# Editing a minibinder against a Chryseobacterium lipocalin-like protein

The target is a lipocalin-like domain-containing protein from Chryseobacterium.

Target sequence: MKNIFLCSGILICLSFSEFQKNEFLGNWNIIDSYNIEETGVKEIALHSMIKKKITEQRSQIIFTADSIMIKQNDIISDRSKVRDLRKINRDSLVFKFDDHIASFRLKNNRTGILTVDKKAVFHIEK

Starting binder: ESYTKEEKRELMRELRELLANAKIMGPDYDRQVELLEQAIEVLQKIMDAPEIDEEIKAELAELDDEIDQVLAGAARNYLRQKFGR

Predicted complex (target, then binder):
Amino acid sequence: MKNIFLCSGILICLSFSEFQKNEFLGNWNIIDSYNIEETGVKEIALHSMIKKKITEQRSQIIFTADSIMIKQNDIISDRSKVRDLRKINRDSLVFKFDDHIASFRLKNNRTGILTVDKKAVFHIEK
Amino acid sequence: ESYTKEEKRELMRELRELLANAKIMGPDYDRQVELLEQAIEVLQKIMDAPEIDEEIKAELAELDDEIDQVLAGAARNYLRQKFGR
Repeated sequence: MKNIFLCSGILICLSFSEFQKNEFLGNWNIIDSYNIEETGVKEIALHSMIKKKITEQRSQIIFTADSIMIKQNDIISDRSKVRDLRKINRDSLVFKFDDHIASFRLKNNRTGILTVDKKAVFHIEK
Repeated sequence: ESYTKEEKRELMRELRELLANAKIMGPDYDRQVELLEQAIEVLQKIMDAPEIDEEIKAELAELDDEIDQVLAGAARNYLRQKFGR
């Protein structure tokens, strides 16, 4: 029992330490967004107009050590606690928040792709 | 084929109603999208005319601010739906 309890504590500490790396943390500007498998002409036209508004609102996805939040027109939406965060490799995270599952992949140290529920894709940059 | 002047006025009334309804759908993004997609279809019919009279042009210009407001709300709802509860 002592070894299992100690291993659980070590795993929690190691996971927390890895998630504090600054590469993923910070304010990321949303530069493009789309839903996988939307191909209708009206859907594309409407989403283009919505994307333009997202940019005009200076919309950002903000990651901290334990939370994710949205900022639009300099107003922060409700924070959601990040749960079950796992580093897949040097450049990729998978995690949960509220009822969502997300993956975040760095393309380089200034740009990345966030995918929510395997459906909504956000191209983000610092 | 082009629409008559009266048909274009009916399309303008329909567009105003769709935008007003989309504006009050606020938190229901899926319903708001349905209404906005219908509004785009109606706007396309108005704009396909070979001649748009000056009254219709003025009404469209008047709606530009309302369209902008509805789209700004939709952008907030889109991100709220993807990242909120």

All structures and binding effects described here are computed predictions, not measurements.

## Candidate 1

The edits are E to P at position 37 and A to S at position 72. In this model, they appear to leave the binder far worse at binding than its parent, the best design so far, which here is the starting binder.

Binder E37 sits in helix 2, beside the like-charged target E43. Proline removes that pairing and touches target K42, but it lacks the amide hydrogen a helix needs. Binder I40 also loses target L46, so a distorted helix is a plausible cause. In helix 3, binder S72 retains the backbone hydrogen bond to target Q57.

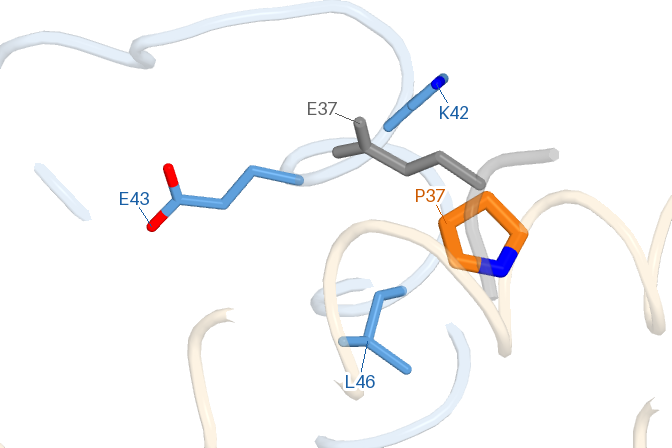
E to P at binder position 37 near target K42, E43 and L46, with the old side chain gray, the new one orange and target residues blue. Throughout, dashed lines are the polar contacts of just the one model drawn; only those that persist from model to model count as bonds in the text.

## Candidate 2

The edits are I to F at position 40 and L to M at position 79. This variant is predicted to lose much of its affinity.

Both new side chains keep the old partners: binder F40 meets target L46 and M49, and binder M79 meets target I30, I54, I70, Q72 and F122. Nearby, however, binder Y78 loses its hydrogen bond to target N35 and its contact with target H47. These sites may be sensitive to shape as well as hydrophobicity, though the contacts do not show which edit matters.

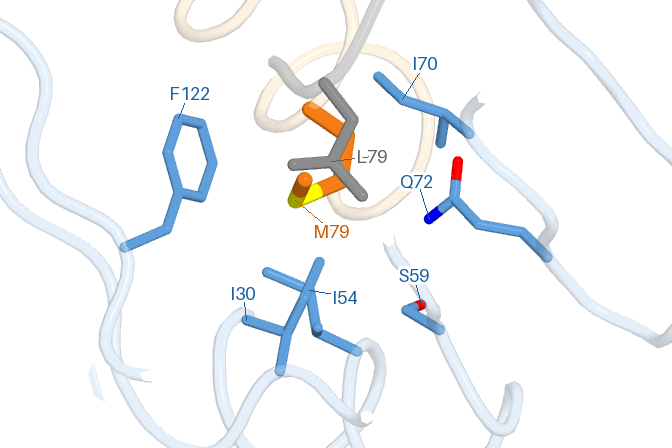
L to M at binder position 79, with target I30, I54, I70, Q72 and F122.

## Candidate 3

The edits are Y to F at position 29, L to A at position 36 and K to Y at position 82. Their predicted effect on affinity is detrimental.

In binder helix 2, Y29 rests against target I50 and L36 against target L46, and neither replacement holds a steady contact. Binder Y82 removes a positive charge near target K119, touches target V116 and A120, and makes a backbone hydrogen bond to target H100. That exchange looks chemically reasonable, so the thinner hydrophobic face of helix 2 is the likelier cost.

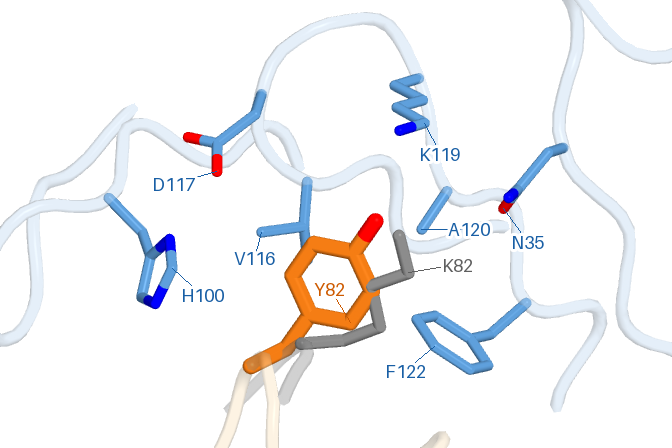
K to Y at binder position 82, with target H100, V116, K119, A120 and F122.

## Candidate 4

The edits are E to N at position 41 and R to Y at position 85. Of the parent and this variant, the better predicted binder is the parent, by a wide margin.

Two salt bridges disappear: binder E41 with target K42, and binder R85 with target D98. The neutral N41 finds no lasting partner, while Y85, at the binder's tail, hydrogen bonds to target D78 instead. Binder Y78 also shifts away from target F122. Lost charge pairing and this rearrangement could both contribute.

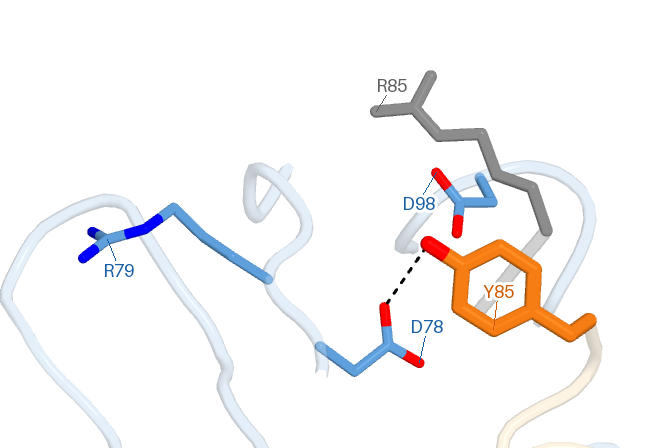
R to Y at binder position 85, with target D78, R79 and D98.

## Candidate 5

The edits are Q to H at position 81 and K to Y at position 82. Compared with the parent, they produce tighter predicted binding, and this candidate becomes the parent.

Binder position 81 only grazes target H100, before and after. At binder position 82, an aromatic ring against target V116 and A120 replaces a lysine close to target K119, plausibly trading repulsion for nonpolar contact. Binder R80 also gains a salt bridge to target D78. The same tyrosine appears in candidate 3, but here helix 2 is intact. Its contribution cannot be separated from that of binder H81.

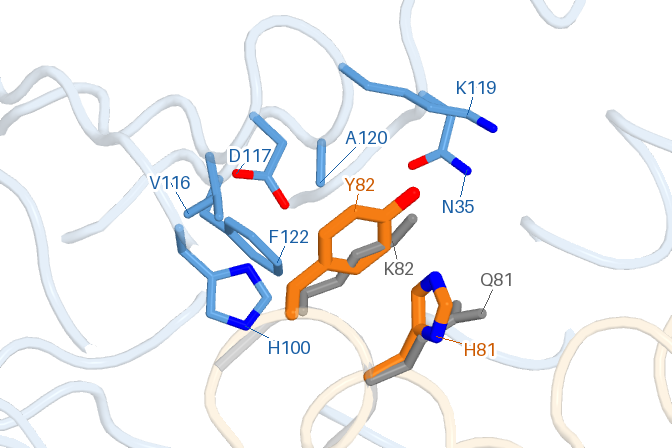
K to Y at binder position 82 and Q to H at 81, with target H100, V116, K119, A120 and F122.

## Candidate 6

The edits are L to K at position 71, A to S at position 72 and R to A at position 76. Modeled together, they appear to impair binding severely.

Binder K71 still lies against target M49 and K53, but brings a positive charge to a methionine and another lysine, probably a poorer match than leucine. Binder S72 hydrogen bonds to target Q57, and binder A76 gives up a faint contact with that residue. The salt bridge from binder R80 to target D78 is also lost. Serine 72 features in candidate 1 too, so it remains a suspect.

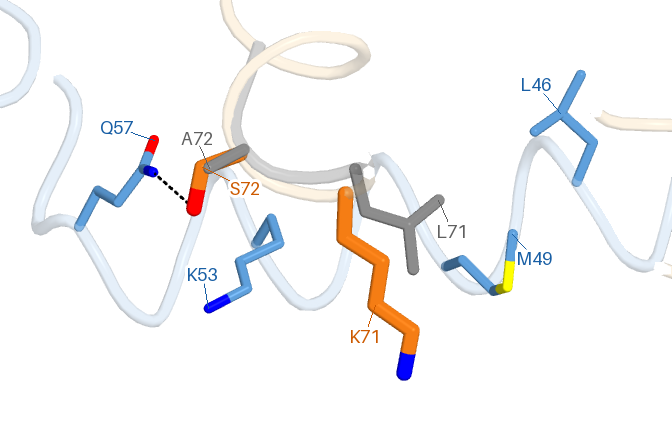
L to K at binder position 71 and A to S at 72, with target L46, M49, K53 and Q57.

## Candidate 7

The edits are Y to N at position 78, L to Q at position 79 and Y to M at position 82. In this model, they appear to leave the binder far worse at binding the target.

No reliable bound structure emerges. In the parent, binder Y78 hydrogen bonds to target N35, and both it and binder L79 lean on target I54 and F122. Polar amides probably cover that oily surface poorly, and the ring beside target V116 goes at the same time.

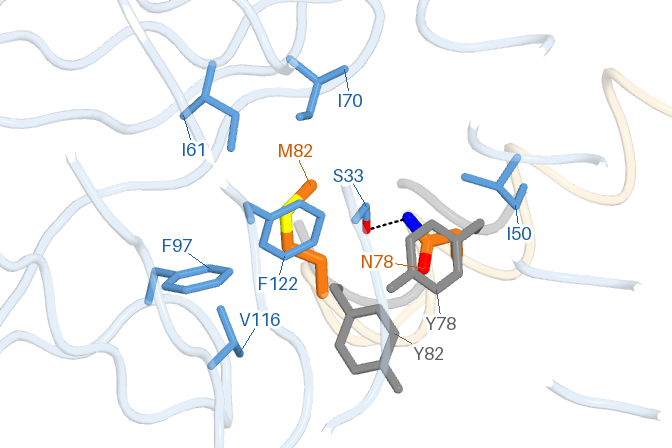
Y to N at binder position 78 and Y to M at 82, with target S33, I50, I61, I70, F97, V116 and F122.

## Candidate 8

The edits are D to L at position 68 and R to Q at position 85. The variant is expected to lose affinity sharply.

Binder D68 forms a salt bridge with target K53, while leucine hardly reaches it. Escaping the like-charged target E56 does not appear to compensate. Binder Q85 replaces the salt bridge to target D98 with a backbone hydrogen bond, and binder G84 loses its bond to target H100. As in candidate 4, two charge pairs go together, so their costs cannot be separated.

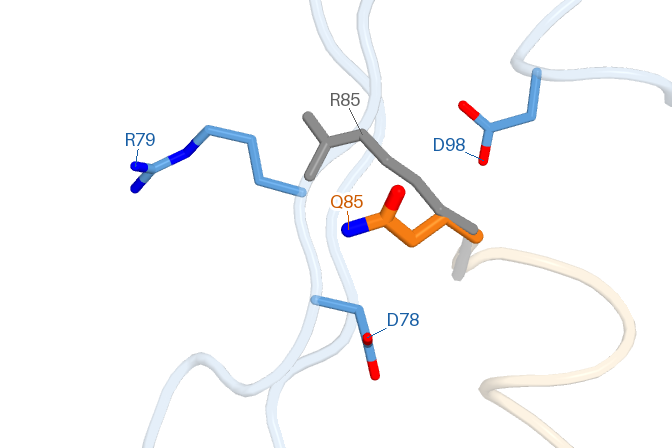
R to Q at binder position 85, with target D78, R79 and D98.

## Candidate 9

The edits are E to L at position 37, E to D at position 41 and R to P at position 85. Their predicted effect on affinity is beneficial, and all three carry forward in the new parent.

Binder L37 removes the negative charge beside target E43 and extends to target L46. Unlike the proline of candidate 1, leucine also suits a helix. Binder D41 preserves the salt bridge to target K42, and binder Y82 gains a backbone hydrogen bond to target H100. Binder P85 gives up the bridge to target D98, which is therefore dispensable here. This points toward the other lost bridges in candidates 4 and 8, although no edit is isolated.

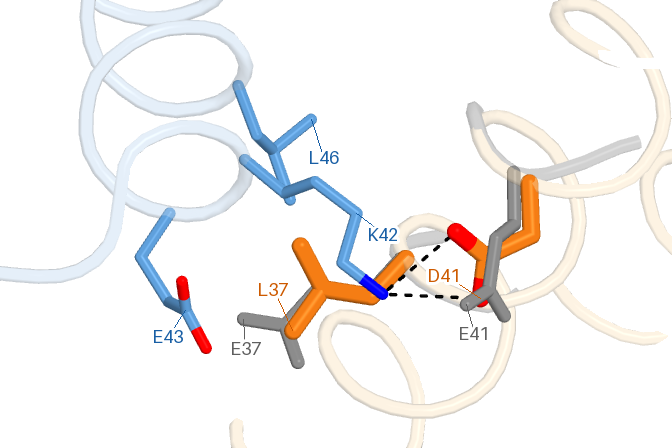
E to L at binder position 37 and E to D at 41, with target K42, E43 and L46.

## Candidate 10

The edits are L to Q at position 36, A to P at position 74 and L to H at position 79. Between the parent and this variant, the model strongly favors the parent.

The variant has no dependable placement on the target. Binder L36 normally covers target L46, and binder L79 sits among target I30, I54 and F122; both become more polar. Proline at binder position 74, facing target I50, may also bend helix 3. Any of these could account for the loss.

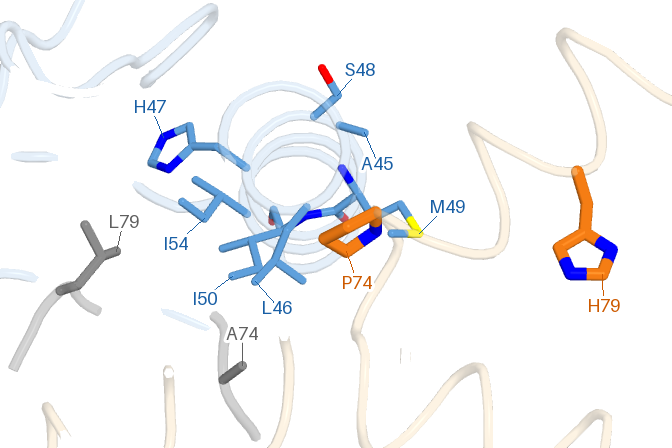
L to H at binder position 79 and A to P at 74, overlaid on the parent's pose, with target L46, H47, M49, I50 and I54.

## Candidate 11

The edits are R to Q at position 76 and F to L at position 83. They produce predicted binding about equal to that of the parent, which is retained.

Binder F83 occupies a hydrophobic pocket formed by target I61, I68, I70, F97, L114, V116 and F122. The smaller leucine keeps target I61, I70 and F122, which may be enough. Binder Q76 settles against target Q72, which arginine only brushes. Binder R80 loses its salt bridge to target D78 without a clear net cost.

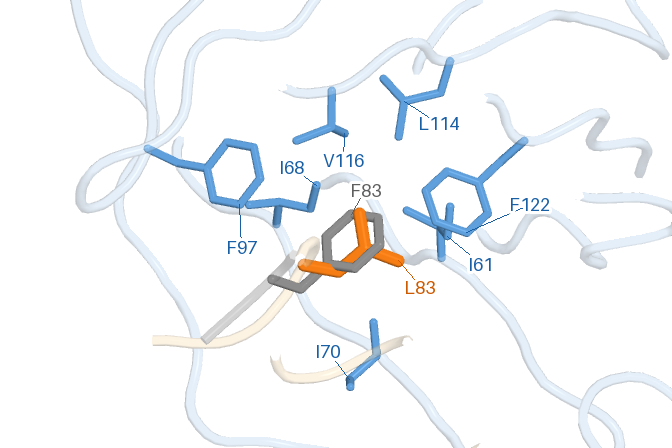
F to L at binder position 83, with target I61, I68, I70, F97, L114, V116 and F122.

## Candidate 12

The edits are A to F at position 75 and F to M at position 83. In the model, this pair appears to impair binding greatly.

Binder A75 fits closely against target K53 and I54. Phenylalanine also reaches target I50 and K51, but binder Y29, L71 and Y78 each lose a contact, suggesting that the ring crowds the interface. Binder M83 stays in the pocket while losing target V116 and F122. Since leucine is tolerated there, bulk at position 75 is the stronger suspect, though methionine may contribute.

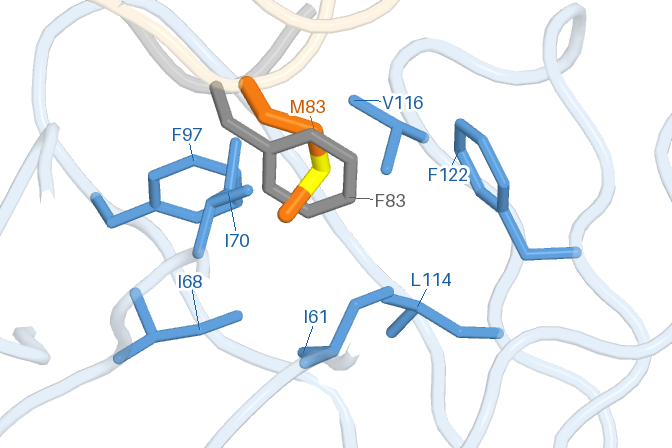
F to M at binder position 83, with target I61, I68, I70, F97, L114, V116 and F122.

## Candidate 13

The edits are V to E at position 33 and F to N at position 83. In this model, they appear to make the binder a much poorer partner for the target.

The complex cannot be placed with confidence. In the parent, binder V33 touches target L46 and binder F83 fills the hydrophobic pocket. A charge at the first site and an amide at the second would both have to shed water with little polar bonding in return.

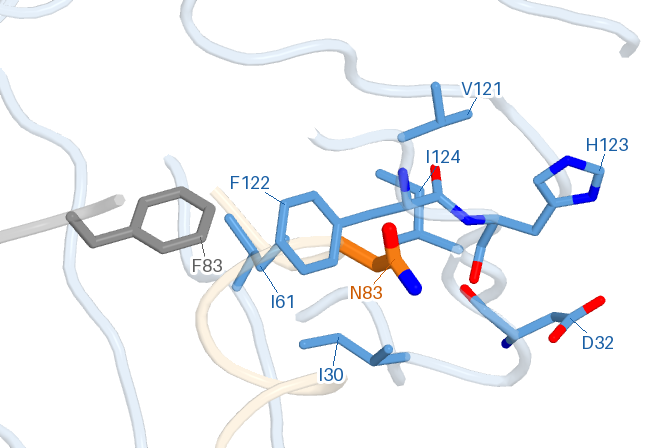
F to N at binder position 83, overlaid on the parent's pose, with target I30, D32, I61 and F122.

## Candidate 14

The edits are F to L at position 83 and P to R at position 85. This variant roughly keeps its predicted affinity, and the parent is unchanged.

Binder L83 again meets target I61, I70 and F122, while binder Y82 shifts from target V116 toward F122. The restored binder R85, like the proline, makes only glancing contact with target D78 and D98. An arginine on this tail does not necessarily form a salt bridge.

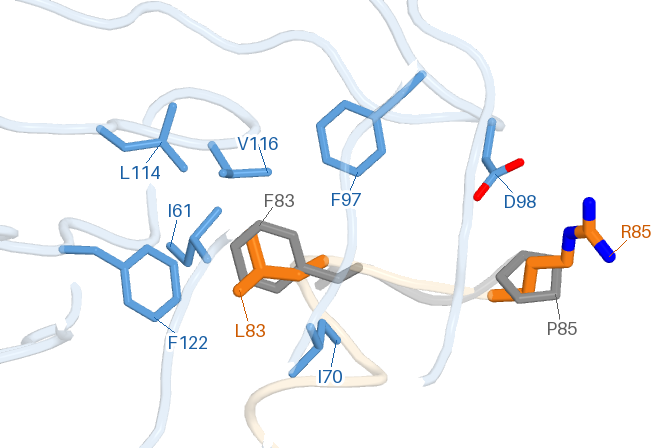
F to L at binder position 83 and P to R at 85, with target I61, I70, F97, D98 and F122.

## Candidate 15

The edits are Y to N at position 82, F to Y at position 83 and G to N at position 84. Their expected effect on affinity is strongly detrimental.

The model finds no trustworthy binding arrangement. Binder N82 removes the ring beside target V116 and A120, and binder Y83 adds a hydroxyl to the side chain that fills the nonpolar pocket. Binder G84 makes a backbone hydrogen bond to target H100 in the parent, possibly helped by glycine's flexibility. The separate effects are unresolved.

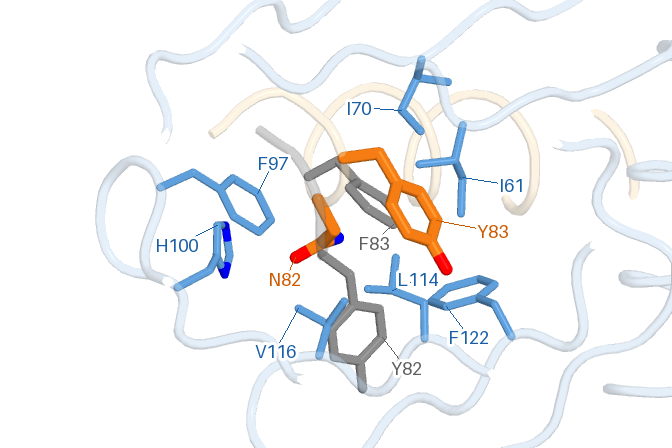
F to Y at binder position 83 and Y to N at 82, overlaid on the parent's pose, with target I61, I70, F97, H100, V116 and F122.

## Candidate 16

The edits are I to L at position 40, Y to K at position 82 and P to R at position 85. Of the two designs, the better predicted binder is the parent.

Binder L40 keeps target M49 but loses target K42 and L46. Binder K82 leaves target H100, V116 and K119 and hydrogen bonds to target N35, while binder Y78 loses its own bond to that residue. The lysine may be displacing a useful neighbor. Binder R85 forms salt bridges with target D78 and D98, yet these do not offset the losses.

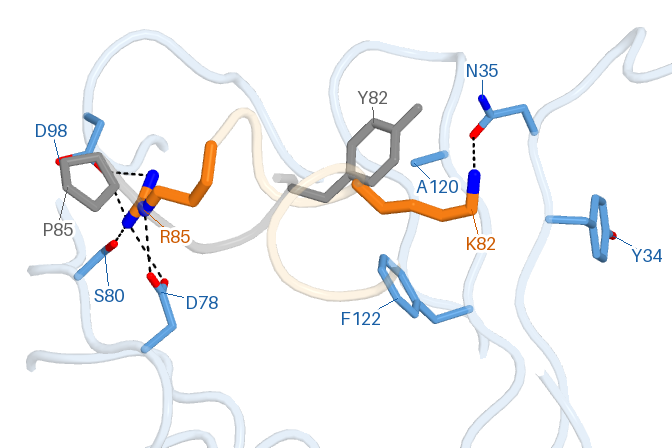
Y to K at binder position 82 and P to R at 85, with target N35, D78, S80, D98, A120 and F122.

## Candidate 17

The edits are I to L at position 40 and F to L at position 83. Compared with the parent, they produce roughly equivalent predicted binding, and neither is carried forward.

Binder L40 loses target K42 but this time holds both target L46 and M49. Binder L83 makes its familiar contacts with target I61, I70 and F122. Leucine 40 and arginine 85 have now each been tolerated alongside leucine 83, which makes lysine 82 the likeliest liability in candidate 16.

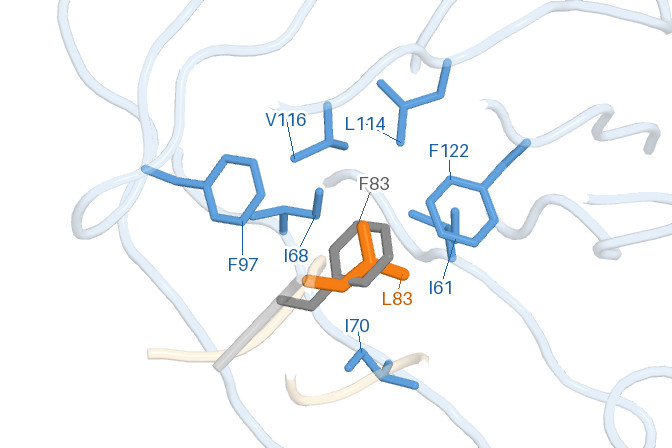
F to L at binder position 83, with target I61, I68, I70, F97, L114, V116 and F122.

## Candidate 18

The edits are A to M at position 74 and L to S at position 79. As modeled, they appear to weaken binding substantially.

Binder M74 touches target I50, just as alanine does, and gains no new partner. Binder S79 leaves target I30, I54, Q72 and F122 and meets only target I70. A small polar side chain probably leaves this hydrophobic site underfilled, although the methionine could also disturb the fit.

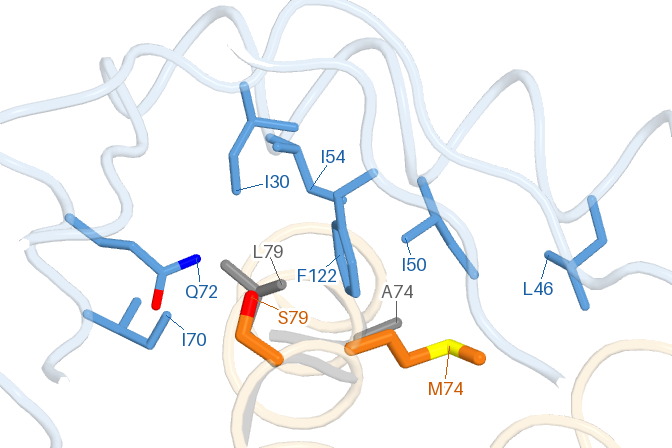
L to S at binder position 79 and A to M at 74, with target I30, I50, I54, I70, Q72 and F122.

## Candidate 19

The edits are I to V at position 40, A to Q at position 72 and Y to M at position 82. In this model, they appear to leave the binder worse at binding the target.

The shorter binder V40 loses target K42 and L46 and scarcely reaches target M49. Binder M82 keeps the backbone bond to target H100 but trades target V116 and K119 for F122. Binder Q72 adds hydrogen bonds to target E56 and Q57. Such surface bonds compete with water and may not repay the lost packing.

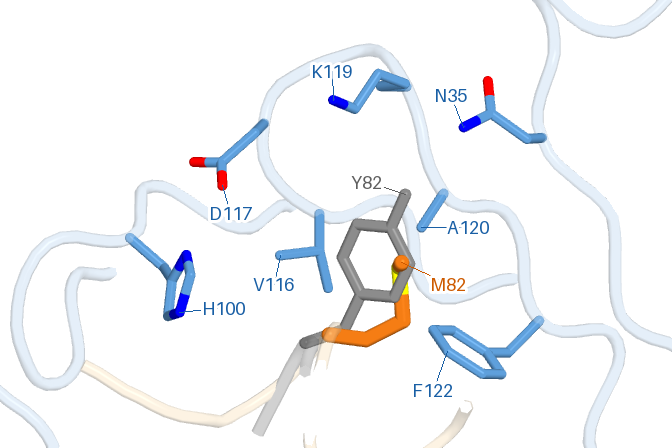
Y to M at binder position 82, with target H100, V116, K119, A120 and F122.

## The resulting design

Candidate 9 is the best design overall, with a confidently modeled interface and better predicted binding than the start. It carries E to L at position 37, E to D at 41, Q to H at 81, K to Y at 82 and R to P at 85.

Final binder: ESYTKEEKRELMRELRELLANAKIMGPDYDRQVELLLQAIDVLQKIMDAPEIDEEIKAELAELDDEIDQVLAGAARNYLRHYFGP

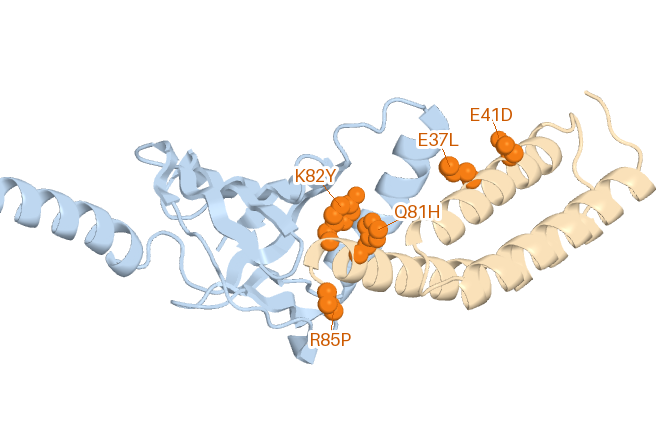
The whole final complex, with the target pale blue, the binder pale orange and side chains that differ from the start as orange spheres.

## What the target wants

Because the edits come in groups, preferences at single positions are inferences. The predictions favor a hydrophobic face on binder helix 3. Binder Y78 combines packing with a hydrogen bond to target N35, and binder L79 covers target I30, I54 and F122; every candidate replacing that leucine fares far worse. Binder position 83 takes phenylalanine or leucine in the pocket around target I61 and I70. Tyrosine is favored at binder position 82, beside target V116 and K119, and alanine at the close-fitting binder positions 72, 74 and 75.

A second patch, target L46, M49 and I50, favors coverage by binder Y29, V33, L36, L37 and L71, with isoleucine or leucine at binder position 40. At the edges, the predictions favor acidic binder residues at 41 and 68, opposite target K42 and K53. Salt bridges from binder positions 80 and 85 appear optional.

The predictions disfavor polar or shortened side chains on the hydrophobic patches, bulk at binder position 75, proline within the binder's helices, and like charges facing target E43, K53 or K119.